The site on this putative secreted protein from Mycolicibacterium posed a mixed chemical problem: aromatic and aliphatic side chains on its helices lay close to charged and polar groups. A binder had to cover the greasy surface without burying those groups unpaired.

Target sequence: MHTYGIYGQKDYNAWIGKLVCKRLYNNVDHDAFASAKFIGDNLDRHNTTQQNWQFLGAALNYYCPEKRVILDQAAAAQH

Starting antibody Fv: VH: EVQLVQSGAEVKKPGASVKVSCKASGYTSTRNVIHWVRQAPGQGLEWMGRIKGSDGDTNYAQKFQGRVTMTRDTSISTAYMELSRLRSDDTAVYYCARLEWYYWGQGTLVTVSS VL: QSVLTQPPSVSEAPRQRVTISCSGSSSKFGDYGIHWYQQLPGKAPKLLIYYNNDRAAGVSDRFSGSKSGTSASLAISGLQSEDEADYYCAAELGPDIGAVFGGGTKLTVL

The two are predicted to dock like this:
Amino acid sequence: MHTYGIYGQKDYNAWIGKLVCKRLYNNVDHDAFASAKFIGDNLDRHNTTQQNWQFLGAALNYYCPEKRVILDQAAAAQH
Amino acid sequence: EVQLVQSGAEVKKPGASVKVSCKASGYTSTRNVIHWVRQAPGQGLEWMGRIKGSDGDTNYAQKFQGRVTMTRDTSISTAYMELSRLRSDDTAVYYCARLEWYYWGQGTLVTVSS
Amino acid sequence: QSVLTQPPSVSEAPRQRVTISCSGSSSKFGDYGIHWYQQLPGKAPKLLIYYNNDRAAGVSDRFSGSKSGTSASLAISGLQSEDEADYYCAAELGPDIGAVFGGGTKLTVL
């Protein structure tokens, strides 16, 4: 999961993506905002908010597509 | 590659304090959670506490409350664990760990002897 | 002794399968995930299994984890001499709260 050109080392980014999904399944993160914060805390500090949300979308699609609903819920809550 | 590099071994007398550092290298953000775990000779792993890199918030195991202080310096990607009023049973290897325990430092031996 | 109970040692012959148990006393055991670690002599612990049953990057599929009720298990199949190590379970205590470790299990491959 390094296909979007905004990430650090491949193995590190893959680990972060897998953790996004496991944290959701284990009730550690409860919504897309919590997941995006986790991503922002662990990826390159120079990533933009948009880049971190793009990473979230990719991680959900690749590792836990059934959790994509959190993106719809976040959009409804904000915009 | 992400690596956690800890400060070198220490020898201390009872009653003293020790401060162990843990420096991250590679593409690791300074904002994630850093855990500290120790292991006495021949014994198991014991969680001591964690600090959130993002805001410095700490949570300590009750056994160490009042003796341990965890800090970080985000400008140099380094976390610190300080243990005060040392006793002989604080002799252990002290580890830092990050990212759901995937990354571990090499360990720092602290020996407390008279 | 730790809050999580593991057998102090297990042994099994090469190429066989062994399981290592980890149990807690609380109905909330493992609500936030159970992790498993291998520690070779003189080395830092290495994450094997995270969140009950997923293998960490680079970990052989000979290692598997499971959880049921107040118990969790690490299984190692096709035992090899390099599997001789100490094995620890740990339970997450909550979102970014901390963890508690089991007492460890020494595996001997006879």

All complexes were modeled and all binding outcomes predicted, not measured. H: and L: mark the binder's heavy and light chains, each numbered sequentially; unprefixed residues belong to the target. The parent sequence means the best design up to that point.

## Design 1: H:R31K and H:L99W

H:Arg31 formed a salt bridge with Asp41 and hydrogen-bonded to the Gly40 backbone, while H:Leu99 nestled among Tyr12, Trp15, Ile16, Leu19 and Asn42. With these mutations, predicted affinity decreased. No reliable pose emerged. Tryptophan may have crowded the leucine's space, and lysine may have lacked arginine's hydrogen-bonding geometry.

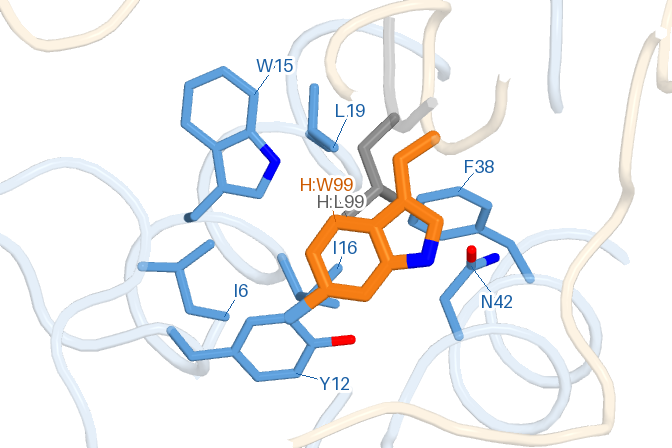
H:L99W is shown with the old side chain gray, the new one orange, and target residues including Tyr12, Trp15 and Leu19 blue. These views use one predicted model apiece and draw its polar contacts as dashes; some don't hold up in repeat predictions, and the text doesn't count them.

## Design 2: H:N32K and H:E100D

H:Asn32 hydrogen-bonded to Asn42 and, backbone to backbone, to Asp41; H:Glu100 lay against Leu19 and paired with Arg23. The prediction was strongly unfavorable. The binder could not be placed confidently. Aspartate perhaps fell short of Arg23, or lysine fitted poorly in asparagine's compact site.

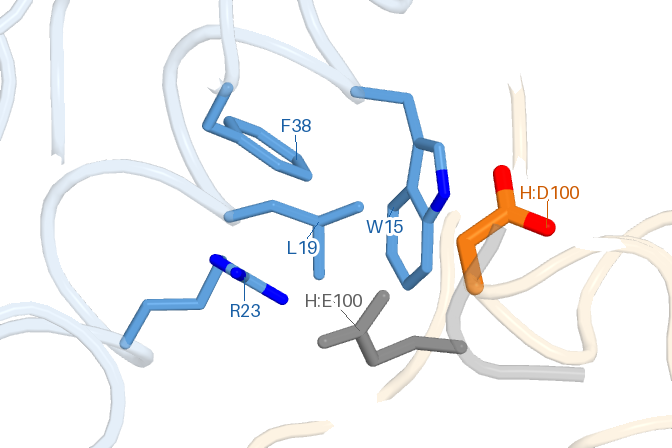
H:E100D is overlaid on the parent pose near Leu19 and Arg23.

## Design 3: H:Y102F and L:G33D

H:Tyr102 rested on Trp15, and L:Gly33 grazed Asn26. Against the parent sequence, modeled binding was weaker. H:Phe102 kept the Trp15 contact and L:Asp33 gained a salt bridge to Lys22, but H:Asn32 lost its bond to Asn42, H:Leu99 left Ile16, and L:Tyr51 left Asn26. Those losses may have outweighed the new charge pair.

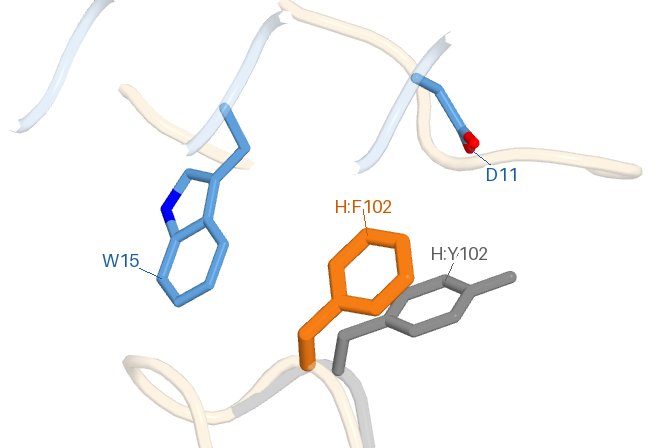
H:Y102F appears beside Asp11 and Trp15, with the parent overlaid on the new pose.

## Design 4: H:Y103D and L:D54Y

H:Tyr103 contacted Tyr12, and L:Asp54 formed a salt bridge with Lys22. This binder was predicted to hold the target less well than the parent sequence. Its pose was uncertain, but removing an aromatic contact and a complementary charge offered a plausible explanation.

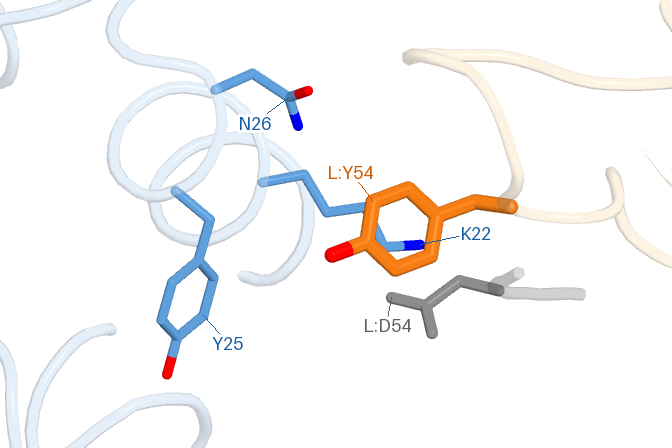
L:D54Y is shown with Lys22, Tyr25 and Asn26.

## Design 5: H:T28S and L:E92Q

H:Thr28, in CDR-H1, only brushed Tyr12, and L:Glu92, in CDR-L3, had no persistent target contact. The mutations were expected to raise affinity, and both entered the parent sequence. H:Ser28 still brushed Tyr12, L:Gln92 just reached Val28, and H:Ser54 gained a hydrogen bond to Lys37. The mutated residues' own contacts did not explain the gain.

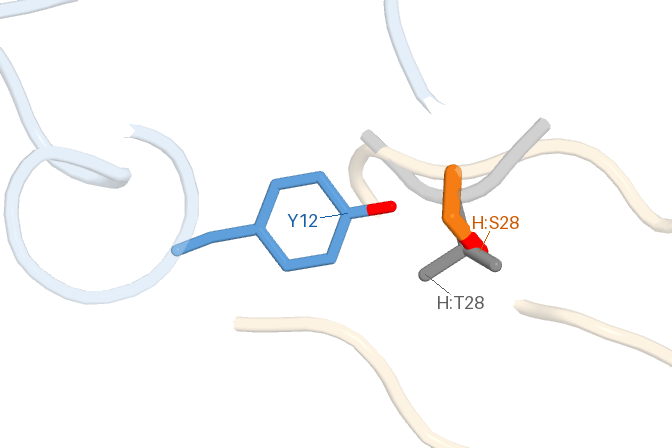
H:T28S is shown beside Tyr12.

## Design 6: H:Y27G and L:Y51F

H:Tyr27 leaned on Gln9 and Tyr12, while L:Tyr51 spanned Leu19, Lys22, Arg23, Asn26 and Val28. With both replaced, predicted affinity fell sharply. H:Gly27 merely grazed Asp44, and L:Phe51 kept all its neighbors except Leu19. Glycine may have loosened CDR-H1, though the missing light-chain hydroxyl could also have mattered.

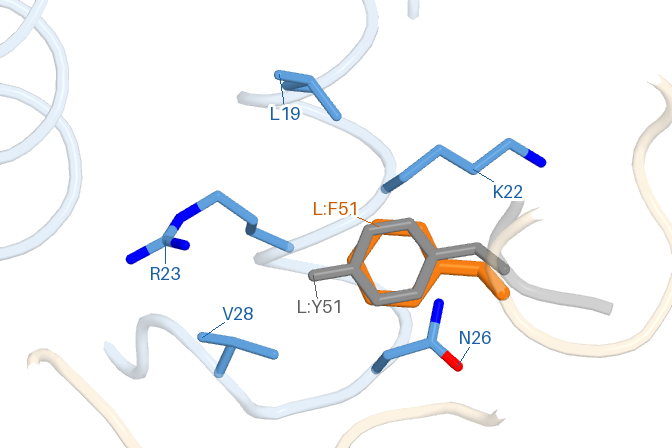
L:Y51F is shown among Leu19, Lys22, Arg23, Asn26 and Val28.

## Design 7: H:W101L and H:Y102F

In CDR-H3, H:Trp101 made no lasting target contact, and H:Tyr102 lay against Trp15. The pair had essentially no predicted effect and was not retained. H:Leu101 stayed uninvolved and H:Phe102 touched Trp15 and Leu19, perhaps offsetting the lost contacts of H:Glu100 with Leu19 and H:Ser54 with Lys37.

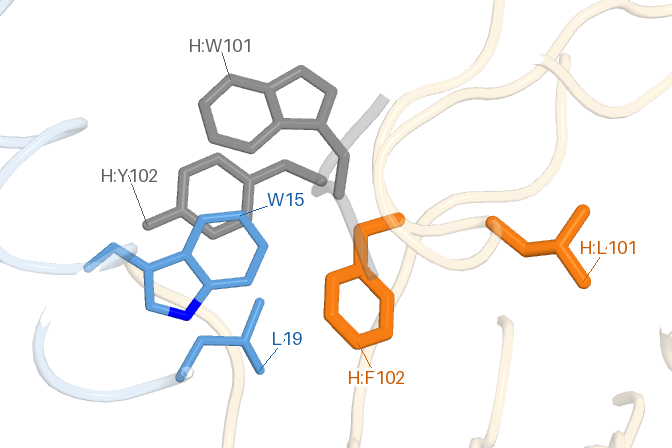
H:W101L and H:Y102F appear with Trp15 and Leu19, with the parent overlaid on the new pose.

## Design 8: H:R31H and H:W101L

H:Arg31 paired with Asp41, whereas H:Trp101 had no stable target partner. Computed binding was weaker than for the parent sequence. H:His31 only skimmed the Asp41 region, and H:Leu101 remained disengaged. H:Val33 gained a backbone bond to Asp41, but H:Ser54 lost Lys37. Since H:W101L had been tolerated in design 7, the missing salt bridge was the likelier cause.

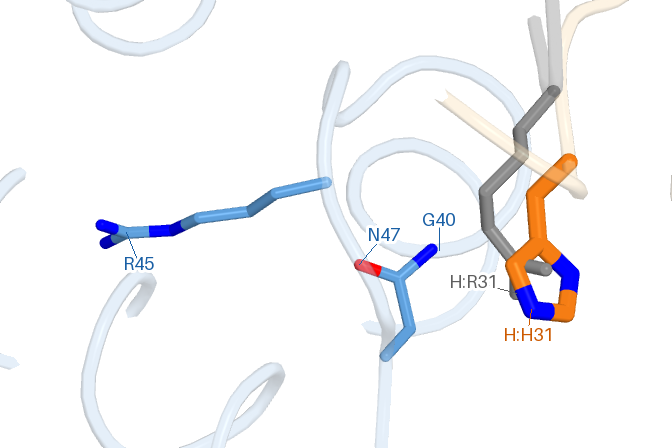
H:R31H appears near Gly40, Arg45 and Asn47, with the parent overlaid on the new pose.

## Design 9: H:Y27K and H:Y102S

H:Tyr27 contacted Gln9 and Tyr12, and H:Tyr102 contacted Trp15. This binder was predicted to grip the target far better than the parent sequence, and replaced it. H:Lys27 lightly touched Leu43, Asp44 and Arg45, while H:Ser102 stayed against Trp15 and added a hydrogen bond to it. A small hydroxyl side chain may have suited the indole's polar edge, although neither mutation was tested alone.

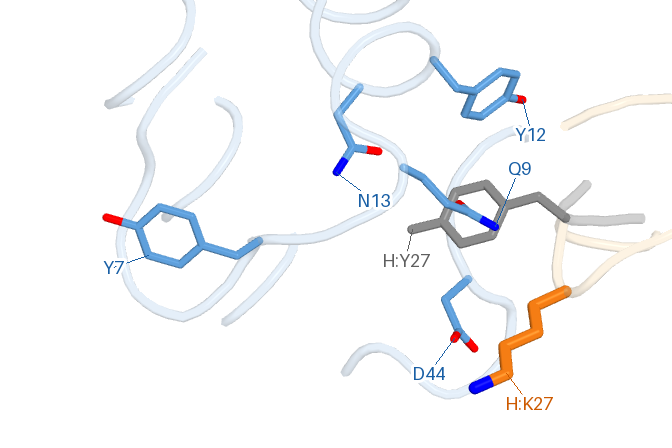
H:Y27K is shown with Gln9, Tyr12 and Asp44.

## Design 10: H:R31W and L:Y32E

H:Arg31 engaged Asp41 and the Gly40 backbone, and L:Tyr32 covered Asn27 and Val28. The modeled effect was highly unfavorable. No dependable pose was found. Tryptophan could not supply arginine's charge, and glutamate was probably a poor cover for valine.

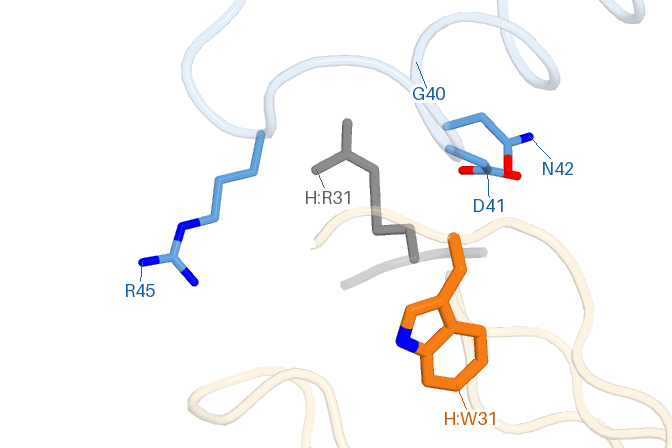
H:R31W is overlaid on the parent pose near Gly40, Asp41 and Arg45.

## Design 11: H:S29T and L:G33S

H:Ser29 hydrogen-bonded to the backbones of Asp41 and Leu43 and fitted against Asn42 and Arg45; L:Gly33 scarcely reached Asn26. Relative to the parent sequence, predicted binding was far weaker. H:Thr29 had no consistent target contact, L:Ser33 still grazed Asn26, and L:Tyr32 lost Asn27. Threonine's extra methyl may have prevented a close approach to the target backbone.

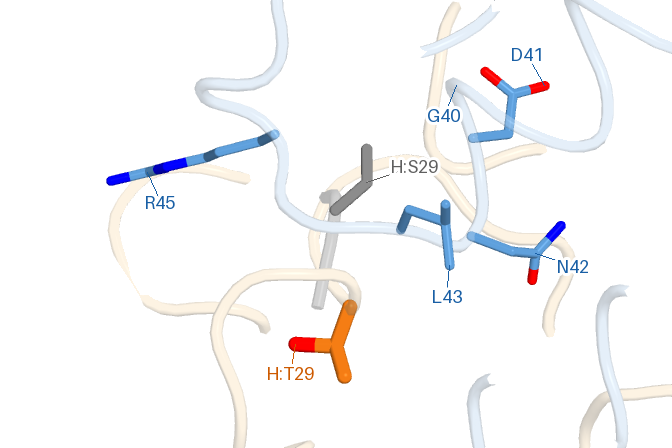
H:S29T is shown with Asp41, Asn42, Leu43 and Arg45.

## Design 12: H:R31S and H:S54T

H:Arg31 held Gly40 and Asp41, and H:Ser54, in CDR-H2, hydrogen-bonded to Lys37. This binder was modeled as binding much worse than the parent sequence. H:Ser31 bonded to the Leu43 and Arg45 backbones, while H:Thr54 made only glancing contacts. H:Lys52 approached Lys37, H:Arg98 lost its bond to Asn42, and H:Leu99 left Phe38. The new hydrogen bonds apparently could not repay the lost interactions and like-charge repulsion.

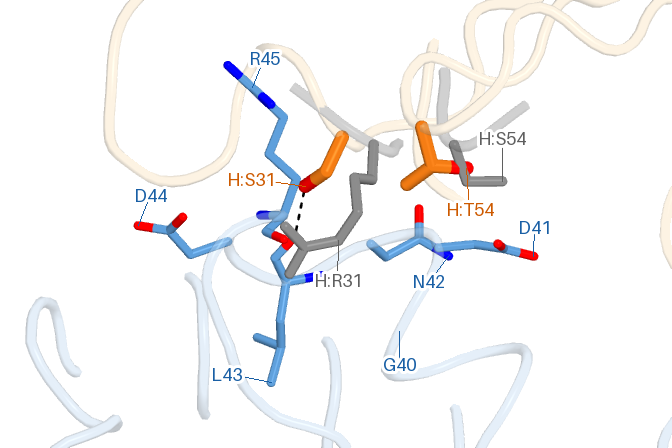
H:R31S and H:S54T appear with Gly40 through Arg45, with the parent overlaid on the new pose.

## Design 13: H:Y103R and L:D31G

H:Tyr103 sat against Tyr12 and Trp15, and L:Asp31 brushed Asn26. The mutations were expected to lower affinity greatly. The pose shifted: H:Arg103 found no steady partner, L:Gly31 remained peripheral, and H:Arg98 and H:Leu99 both lost Tyr12 as H:Trp101 moved onto Tyr12 and Trp15. Removing the ring may have unsettled CDR-H3 on this aromatic patch.

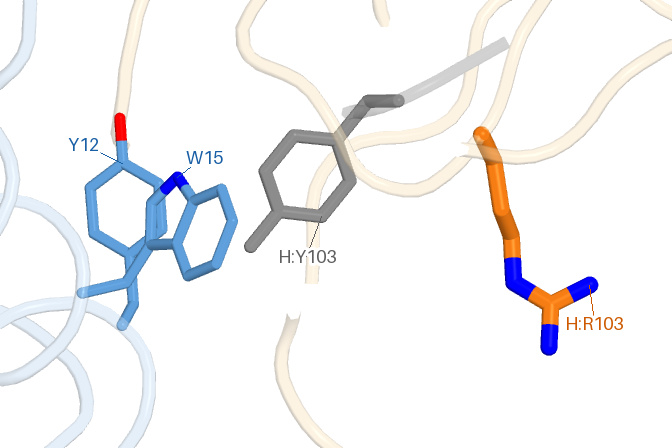
H:Y103R is shown beside Tyr12 and Trp15.

## Design 14: H:S29T and L:Y51K

H:Ser29 bonded to the Asp41 and Leu43 backbones, and L:Tyr51 covered Lys22, Asn26 and Val28. With these mutations, computed affinity dropped steeply. The pose was unresolved. Threonine may again have fitted poorly, and the new lysine may have repelled Lys22.

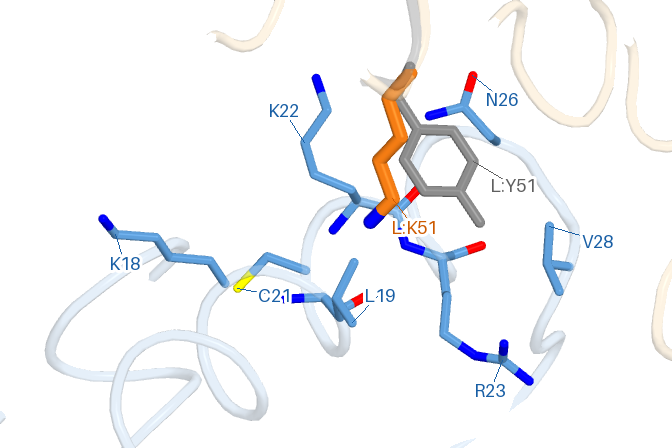
L:Y51K is overlaid on the parent pose near Lys22, Arg23, Asn26 and Val28.

## Design 15: H:R98F and L:Y50W

H:Arg98 hydrogen-bonded to Tyr12 and Asn42, while framework residue L:Tyr50 lay across Trp15, Leu19 and Lys22. The prediction was very unfavorable. H:Phe98 hardly reached Tyr12, whereas L:Trp50 kept the same neighbors. Elsewhere, H:Tyr103 lost Tyr12 and L:Tyr51 lost Val28. Losing arginine's hydrogen bonds was a likely cost, though tryptophan's bulk could have contributed.

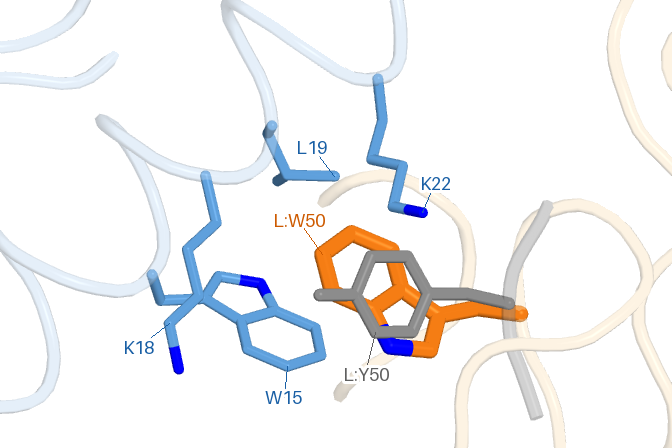
L:Y50W is shown with Trp15, Lys18, Leu19 and Lys22.

## Design 16: H:S28T and H:E100H

H:Ser28 lightly touched Tyr12, Asn42 and Leu43, and H:Glu100 contacted Leu19 and paired with Arg23. The mutations were expected to reduce affinity severely. No trustworthy pose resulted. Because the starting binder had accommodated H:Thr28, losing the acidic partner of Arg23 seemed the stronger explanation.

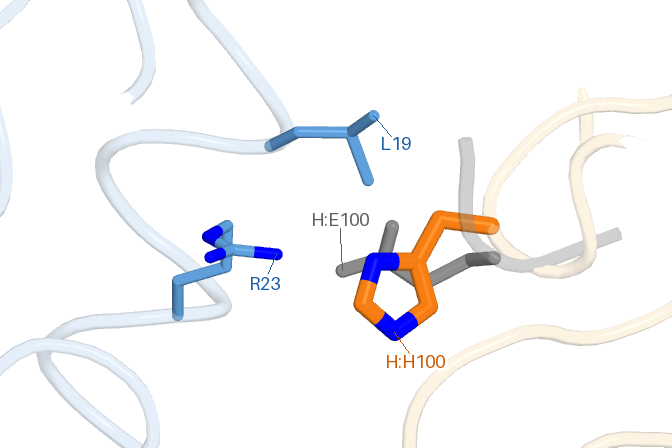
H:E100H is overlaid on the parent pose beside Leu19 and Arg23.

## What the predictions favored

Design 9 was best overall, with far better predicted binding than the start. It carried H:Y27K, H:T28S, H:Y102S and L:E92Q.

Final sequence: VH: EVQLVQSGAEVKKPGASVKVSCKASGKSSTRNVIHWVRQAPGQGLEWMGRIKGSDGDTNYAQKFQGRVTMTRDTSISTAYMELSRLRSDDTAVYYCARLEWSYWGQGTLVTVSS VL: QSVLTQPPSVSEAPRQRVTISCSGSSSKFGDYGIHWYQQLPGKAPKLLIYYNNDRAAGVSDRFSGSKSGTSASLAISGLQSEDEADYYCAAQLGPDIGAVFGGGTKLTVL

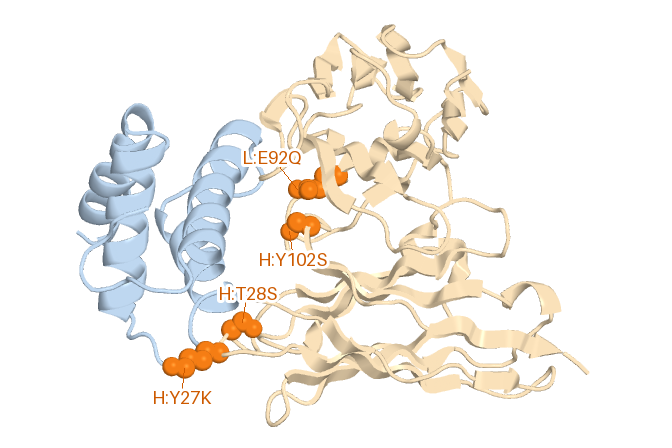
The final complex shows the target in pale blue, the binder in pale orange, and side chains changed from the start as orange spheres.

Because mutations came in pairs, preferences at single positions remained inferences. On the patch around Tyr12, Trp15 and Leu19, the predictions favored a medium-sized aliphatic residue, H:Leu99, supported by the rings of H:Tyr103 and L:Tyr50, with hydrogen bonds from H:Arg98 and the small H:Ser102. Along Gly40 to Arg45, they favored unbranched H:Ser29, the guanidinium of H:Arg31 and compact, polar H:Asn32.

The best model met Arg23 with acidic H:Glu100 and L:Asp96, Lys22 with L:Asp54, and Lys37 with H:Ser54, while L:Tyr32 and L:Tyr51 covered Val28. The predictions argued against adding bulk at H:Ser29 or H:Leu99, replacing H:Arg31, shortening or neutralizing H:Glu100, and putting charges in place of H:Tyr103, L:Tyr32 or L:Tyr51.